Scientist: This site on a GAF domain-containing protein from Alicyclobacillaceae mixes glycine-rich loops with aromatic rings and charges of both signs. How does a minibinder cover the greasy parts while satisfying the polar ones?

The target is: MAEDPVSGGEVSIPAIIAEVDRLLDESGAFLPGLCNVTSYLFHELPDLSWLGWYVTESVGGNLTLGPFQGPPTVPRIGWGKGVVGSAAFERAVQIVADVRRFPGNLRDRLGTRSEVALPVIRSGIVQGVLSVKSQQVDRFSVIEVELFSAATKRVGDRWPKQGLCSQAAPKDGSNDERKV

The starting binder is: MSEEAREKLEELRRVLEREAPPERREQFFEMGEFQLGRAEAEGRSLEEELKKIIDHVREAVAAN

Colleague: Every structure here, and every verdict of stronger, weaker or unchanged binding, is computed rather than measured.

Binder helix 2 lies along the target's loops. Its Arg24, Gln27, Gln35 and Arg38 make hydrogen bonds, Met31 and Phe34 meet aromatic rings, and Glu30 pairs with target Lys81. Helix 3 rests against target Phe89, beside Glu90.

Scientist: What happens with Phe34 to Glu, Glu49 to Gln, Lys52 to Arg and Ala60 to Ile?

Colleague: That variant ranks lower. Phe34 lies against target Lys81, Gly82, Phe102 and Gly104. Glutamate hydrogen-bonds to the Gly82 backbone and takes over binder Glu30's salt bridge to Lys81, but leaves Phe102 and Gly104. Gln49 removes a like charge near target Glu90, Arg52 keeps the bridge to Glu90 but loses target Phe89, and Ile60 reaches target Gly60. Lost aromatic packing may outweigh the gains.

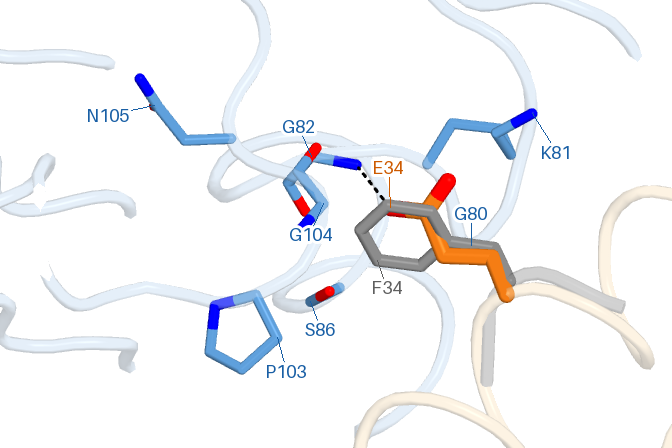
Phe34 to Glu, with the old side chain gray, the new one orange, and target residues including Lys81 and Gly82 blue. Throughout, dashed lines are the polar contacts of just the one model drawn; the discussion ignores those that don't recur across predictions.

Scientist: And Arg38 to Gln, Glu42 to Asp, Lys52 to Ala and Ile53 to Met?

Colleague: It ranks far lower, with no reliable bound structure. Originally, Arg38 hydrogen-bonds to target Gln94 and leans on Phe102 and Pro103, which binder Glu42 only grazes. Lys52 and Ile53 cover target Phe89, and the lysine also pairs with Glu90. Both regions are altered, so no single swap takes the blame.

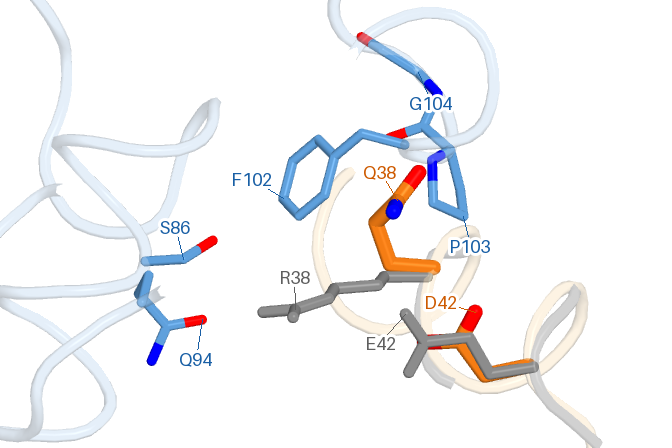
Arg38 to Gln and Glu42 to Asp, overlaid on the earlier pose near target Gln94 and Pro103.

Scientist: What about Phe34 to Ser with Arg38 to Tyr?

Colleague: This also ranks much lower, and its placement is uncertain. The original residues sit a helical turn apart and share target Phe102. Serine is probably too small to replace the ring, while tyrosine lacks arginine's flexible reach toward target Gln94.

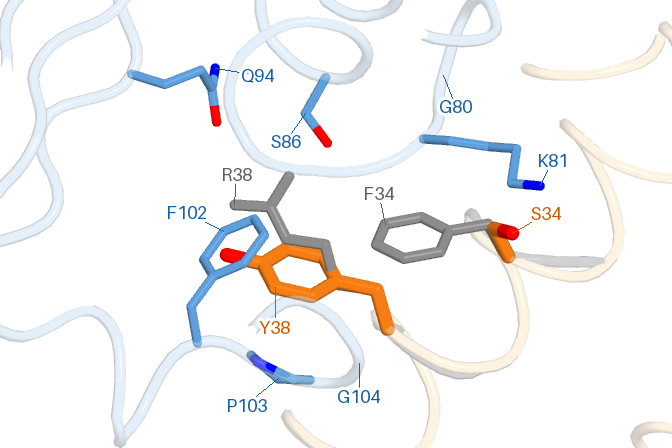
Phe34 to Ser and Arg38 to Tyr, overlaid on the earlier pose near target Gln94 and Phe102.

Scientist: How do Glu30 to Gly and Met31 to Phe fare?

Colleague: Together they rank far lower, without a trustworthy pose. Glycine cannot make Glu30's salt bridge to target Lys81, and tends to loosen helices. Met31 fits against target Trp79 and Phe89, where a rigid ring might sit less easily than a flexible chain.

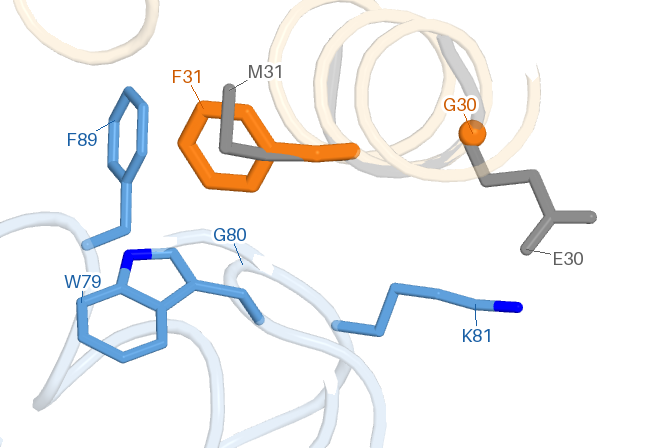
Glu30 to Gly and Met31 to Phe, overlaid on the earlier pose near target Trp79, Lys81 and Phe89.

Scientist: What does Phe28 to Leu do?

Colleague: It ranks about level, so the start remains the working design. Either side chain only brushes target Gly60. Binder Arg24 and Asn64 gain hydrogen bonds to the backbone of target Gly60 and Val59, respectively, without evident benefit.

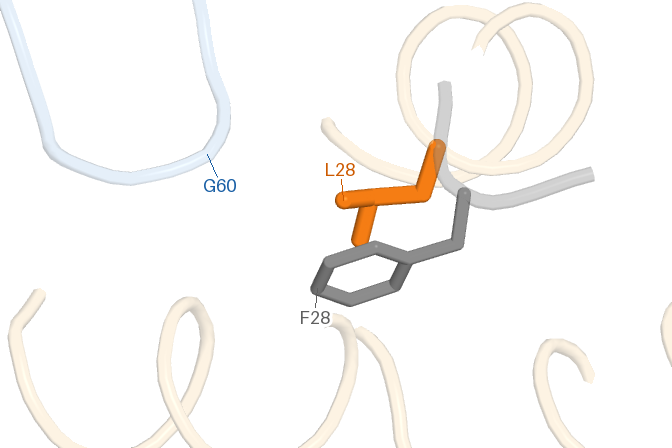
Phe28 to Leu beside target Gly60.

Scientist: And Ile53 to Val, in helix 3?

Colleague: Valine ranks higher, and this variant becomes the working design. Both residues press against target Phe89, so the contacts don't explain the gain. Perhaps being one carbon smaller lets the helix settle more comfortably against the ring.

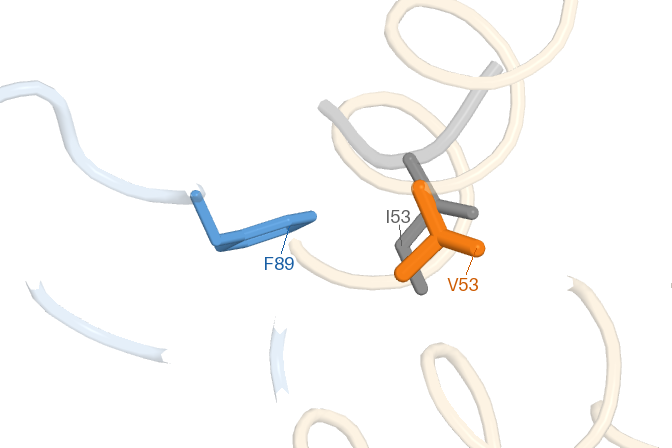
Ile53 to Val beside target Phe89.

Scientist: What about Ala5 to Leu, in helix 1?

Colleague: The ranking is essentially unchanged, and the swap is not kept. Neither residue has a lasting contact with the target, so the extra hydrophobic bulk presumably has nothing there to cover.

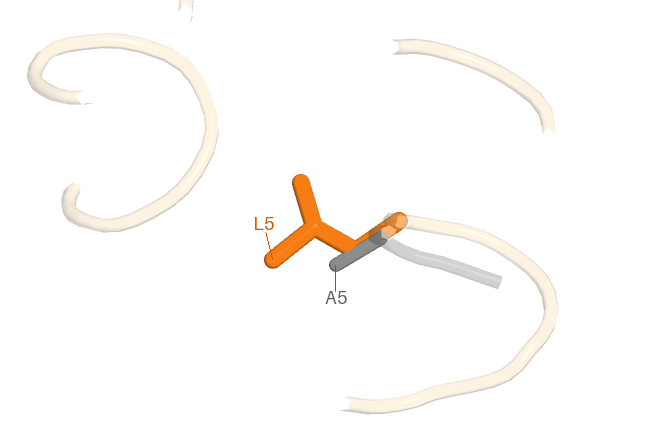
Ala5 to Leu, with no target residue near enough to draw.

Scientist: How about Gly37 to Lys with Ala63 to Gln?

Colleague: That pair ranks much lower. Position 37 skims target Pro103 before and after, Gln63 just reaches target Val59, and binder Arg24 loses its hydrogen bond to that valine's backbone. These small changes hardly explain the drop. A long lysine in place of glycine might disturb how helix 2 sits.

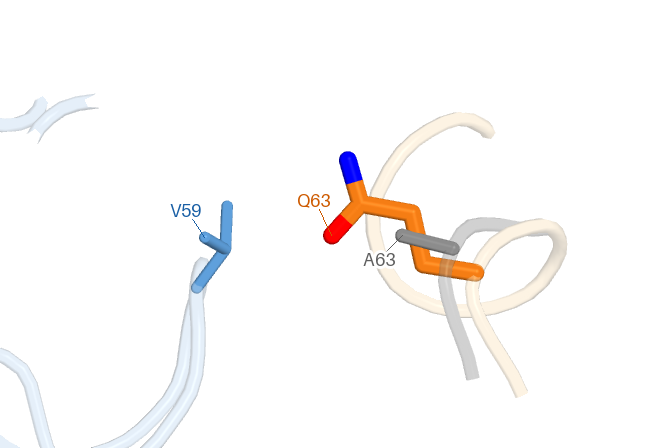
Ala63 to Gln beside target Val59.

Scientist: What comes of Arg24 to Lys and Gln27 to Arg?

Colleague: The variant ranks far lower. Lys24 lets go of the target's Val59 backbone. Gln27 nestles against target Gly61, hydrogen-bonding to its backbone and to Asn62, whereas arginine merely grazes them. Glycine leaves a loop's backbone accessible, and a compact amide, able to donate and accept hydrogen bonds, plausibly suits it better.

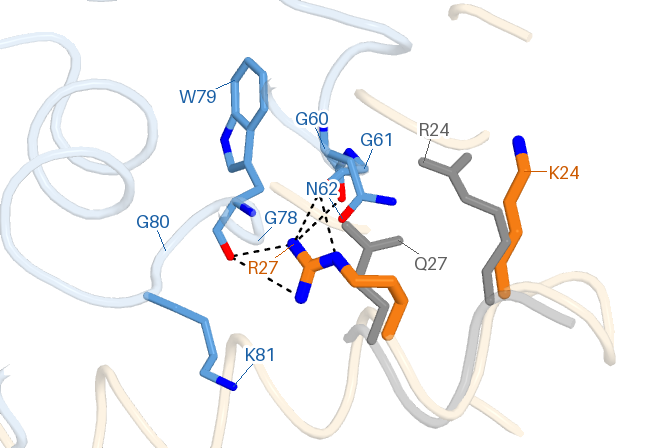
Arg24 to Lys and Gln27 to Arg near target Gly60, Gly61 and Asn62.

Scientist: And Ala41 to Gly, Glu49 to Leu, Lys52 to Arg and Ala63 to Asp?

Colleague: These rank much lower too. Gly41 gives up alanine's contact with target Pro103, and binder Arg24 loses its backbone hydrogen bond. Arg52 preserves lysine's contacts with target Phe89 and Glu90, while Leu49 and Asp63 find no stable partner. Lost packing and a floppier helix 2 could outweigh removing Glu49's repulsion.

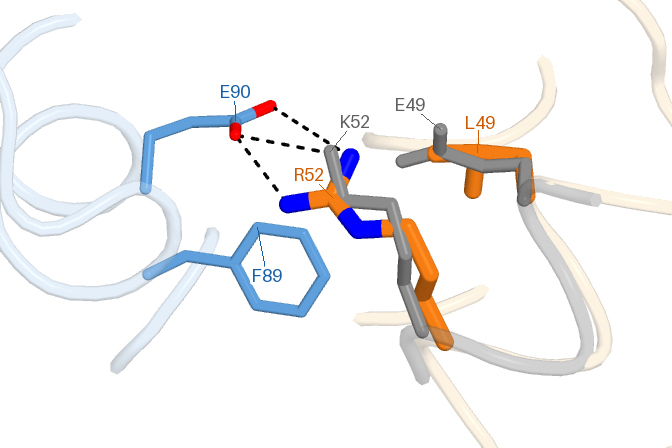
Lys52 to Arg and Glu49 to Leu near target Phe89 and Glu90.

Scientist: What about Lys8 to Ala, Phe29 to Leu, His56 to Val and Ala63 to Gln?

Colleague: This ranks higher, and all four swaps enter the working design. Val56 stays against target Phe89, though it loses the hydrogen bond that His56 makes to that residue's backbone in the preceding design. Gln63 and the binder's Glu59 now rest on target Val59. Positions 8 and 29 remain off the interface. Broader packing by helix 3 may help, but no swap is isolated.

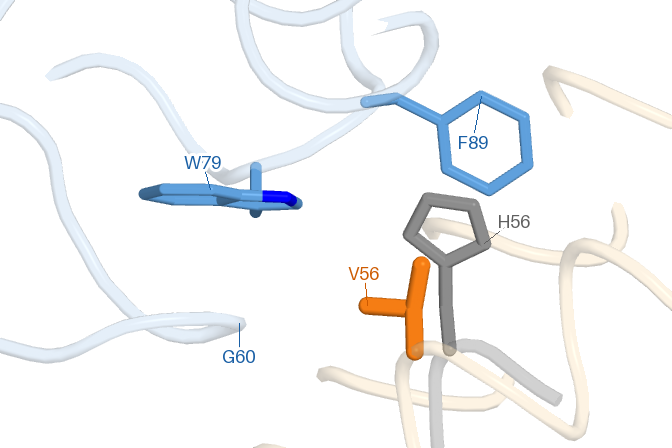
His56 to Val near target Trp79 and Phe89.

Scientist: How does Phe28 to Leu fare alongside Glu47 to Lys?

Colleague: The pair ranks higher, and both are carried forward. Leu28 lies against target Gly60, as Phe28 does by this stage, and binder Ala60 gains contact with target Val59. Position 47 stays clear of the target. The leucine swap alone is neutral in the starting design, so the gain could reflect Lys47, the changed surroundings, or both.

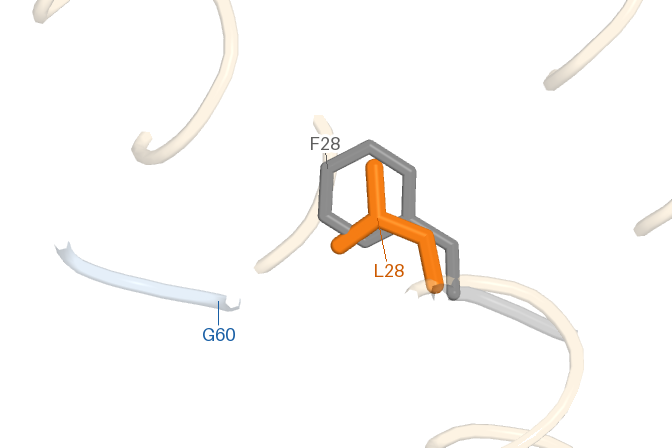
Phe28 to Leu next to target Gly60.

Scientist: And Phe34 to His with Lys52 to Phe?

Colleague: It ranks far lower, and no dependable pose emerges. Phe34 spans the target's Gly80 to Gly82 stretch, Phe102 and Gly104, which a smaller, more polar ring may cover poorly. Phenylalanine at 52 might still meet target Phe89, but cannot form lysine's salt bridge with Glu90.

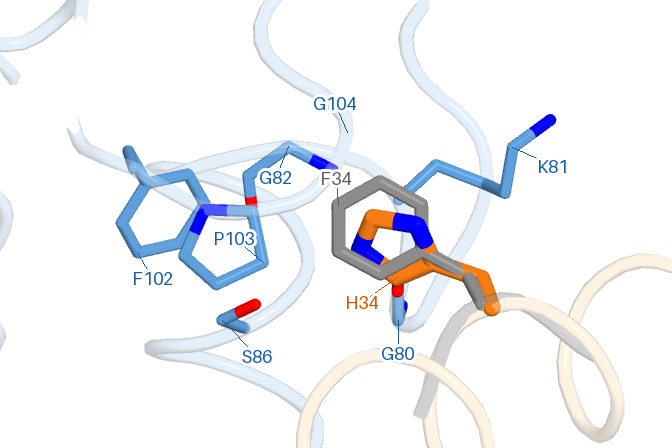
Phe34 to His, overlaid on the earlier pose near target Lys81 and Phe102.

Scientist: What happens with Glu30 to Asp, Arg38 to Gln, Glu49 to Arg and Glu59 to Met?

Colleague: The result ranks much lower. The shorter Asp30 loses the bridge to target Lys81. Gln38 retains packing against target Phe102 and Pro103, but trades the Gln94 hydrogen bond for one to Pro103's backbone. Met59 nearly leaves target Val59. Binder Arg49 meets target Phe89, and both it and binder Arg44 pair with target Glu90, apparently too little to compensate.

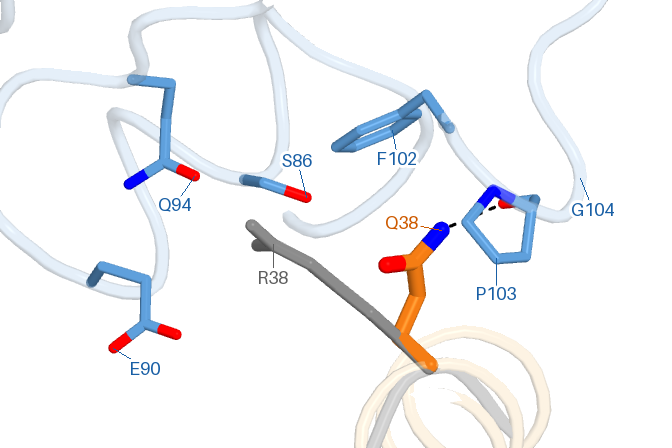
Arg38 to Gln near target Gln94, Phe102 and Pro103.

Scientist: What about Arg24 to Ala and Glu49 to Lys?

Colleague: They rank about the same, so the working design stands. Ala24 drops the hydrogen bond to target Val59. Lys49 turns repulsion from target Glu90 into a salt bridge and touches Phe89. Binder Phe34 also reaches target Pro103, and Arg38 bonds to target Ser86. Gains and losses may cancel, or neither position may matter much.

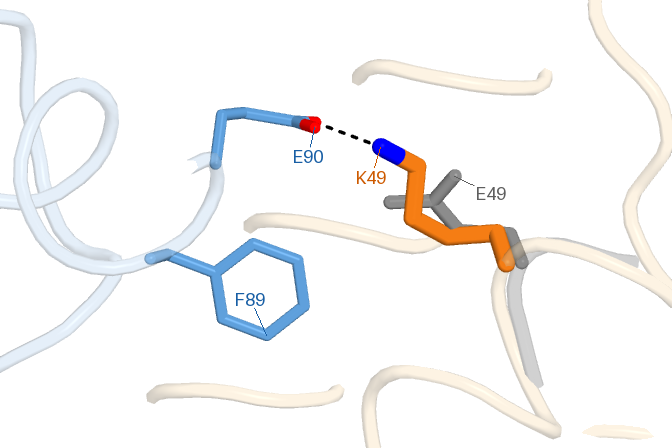
Glu49 to Lys beside target Phe89 and Glu90.

Scientist: And Gln27 to Ser, Leu28 to Ala, Met31 to Lys and Arg38 to His?

Colleague: That variant ranks far lower and cannot be placed reliably. Shorter side chains at 27, 28 and 38 may fall short of the target's Gly60 to Asn62 stretch and Gln94. Lys31 would put a charge where methionine meets target Trp79 and Phe89, and burying a charge is usually costly.

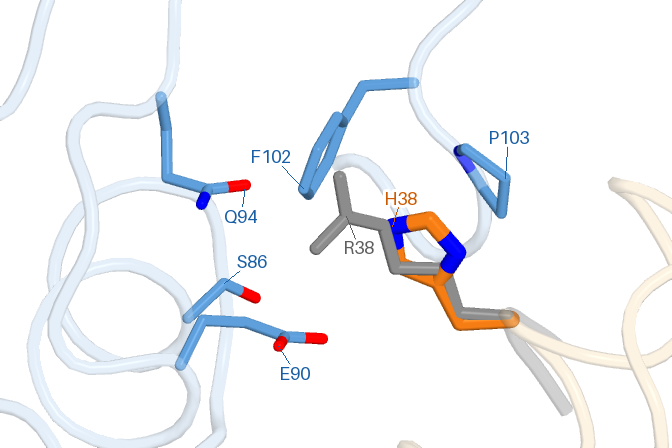
Arg38 to His, overlaid on the earlier pose near target Gln94 and Phe102.

Scientist: What does Glu30 to Arg do?

Colleague: By itself, it ranks much lower, leaving the bound arrangement uncertain. Glutamate pairs with target Lys81, and arginine would set positive against positive. With no accompanying swap, this is the clearest suggestion that charge matching matters here.

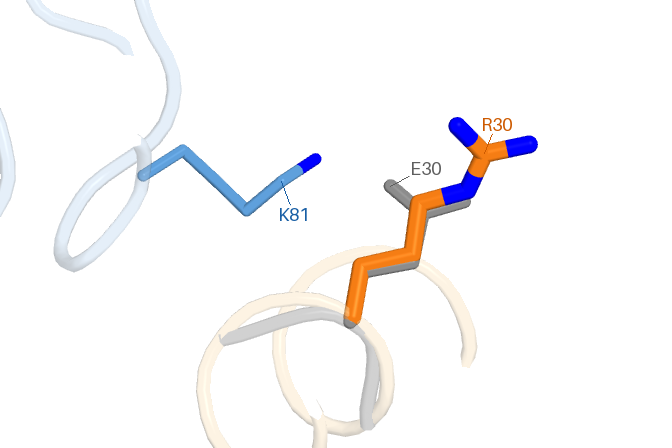
Glu30 to Arg, overlaid on the earlier pose beside target Lys81.

Scientist: How about Arg24 to Lys with Phe34 to Leu?

Colleague: The two rank far lower, with no convincing pose. Arg24's bond to target Val59 is at risk, though the Ala24 variant holds level without it. Suspicion therefore leans toward Leu34, which is hydrophobic but lacks the flat face that phenylalanine lays across the target's loops.

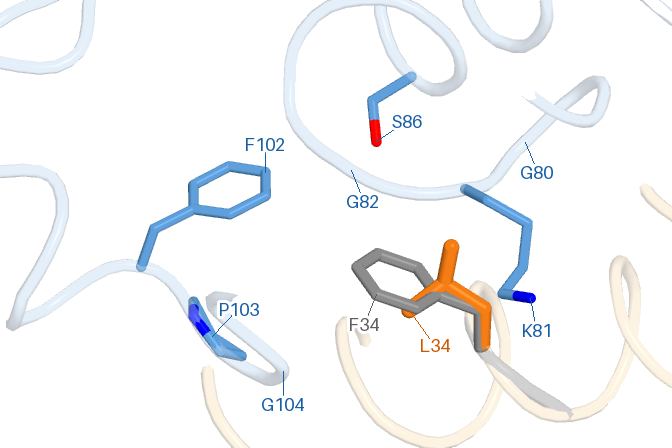
Phe34 to Leu, overlaid on the earlier pose near target Gly82, Phe102 and Gly104.

Scientist: Which design is best overall?

Colleague: The one carrying Lys8 to Ala, Phe28 to Leu, Phe29 to Leu, Glu47 to Lys, Ile53 to Val, His56 to Val and Ala63 to Gln. It ranks far higher than the start, and its interface is predicted with confidence.

Its sequence is: MSEEAREALEELRRVLEREAPPERREQLLEMGEFQLGRAEAEGRSLKEELKKVIDVVREAVAQN

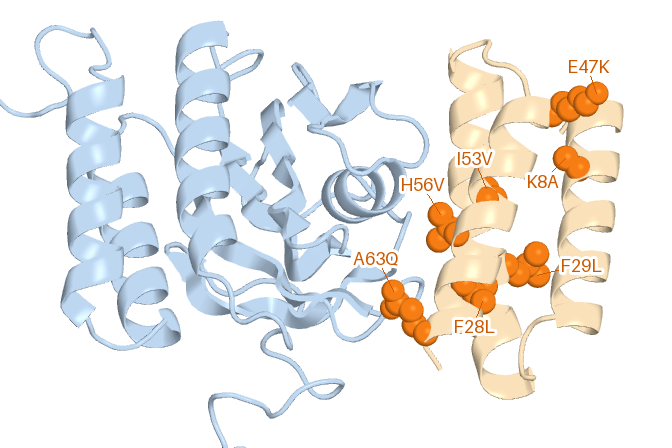
The final complex, with the target pale blue, the binder pale orange and side chains that differ from the start as orange spheres.

Scientist: So what does this target want from a binder?

Colleague: The predictions favor preserving the binding face of helix 2. That means glutamate at 30 for target Lys81, flexible, nonpolar Met31 for target Trp79 and Phe89, and phenylalanine at 34 across the loops. Around these, Gln27 bonds to target Gly61 and Asn62, Gln35 to target Gly80 and Ser86, and the long Arg38 to target Gln94, while small Gly37 and Ala41 sit by target Pro103. Of these, only Glu30 is changed alone, and Gln35 is never varied.

On helix 3, they favor compact valines at 53 and 56 against target Phe89, a positive residue at 52 for target Glu90, and packing on target Val59 from binder positions 59, 60 and 63. They disfavor a positive charge at 30, and variants that shorten Glu30 or replace Gln27, Met31, Phe34 or Arg38. In these models, new salt bridges do not make up for disrupting that face.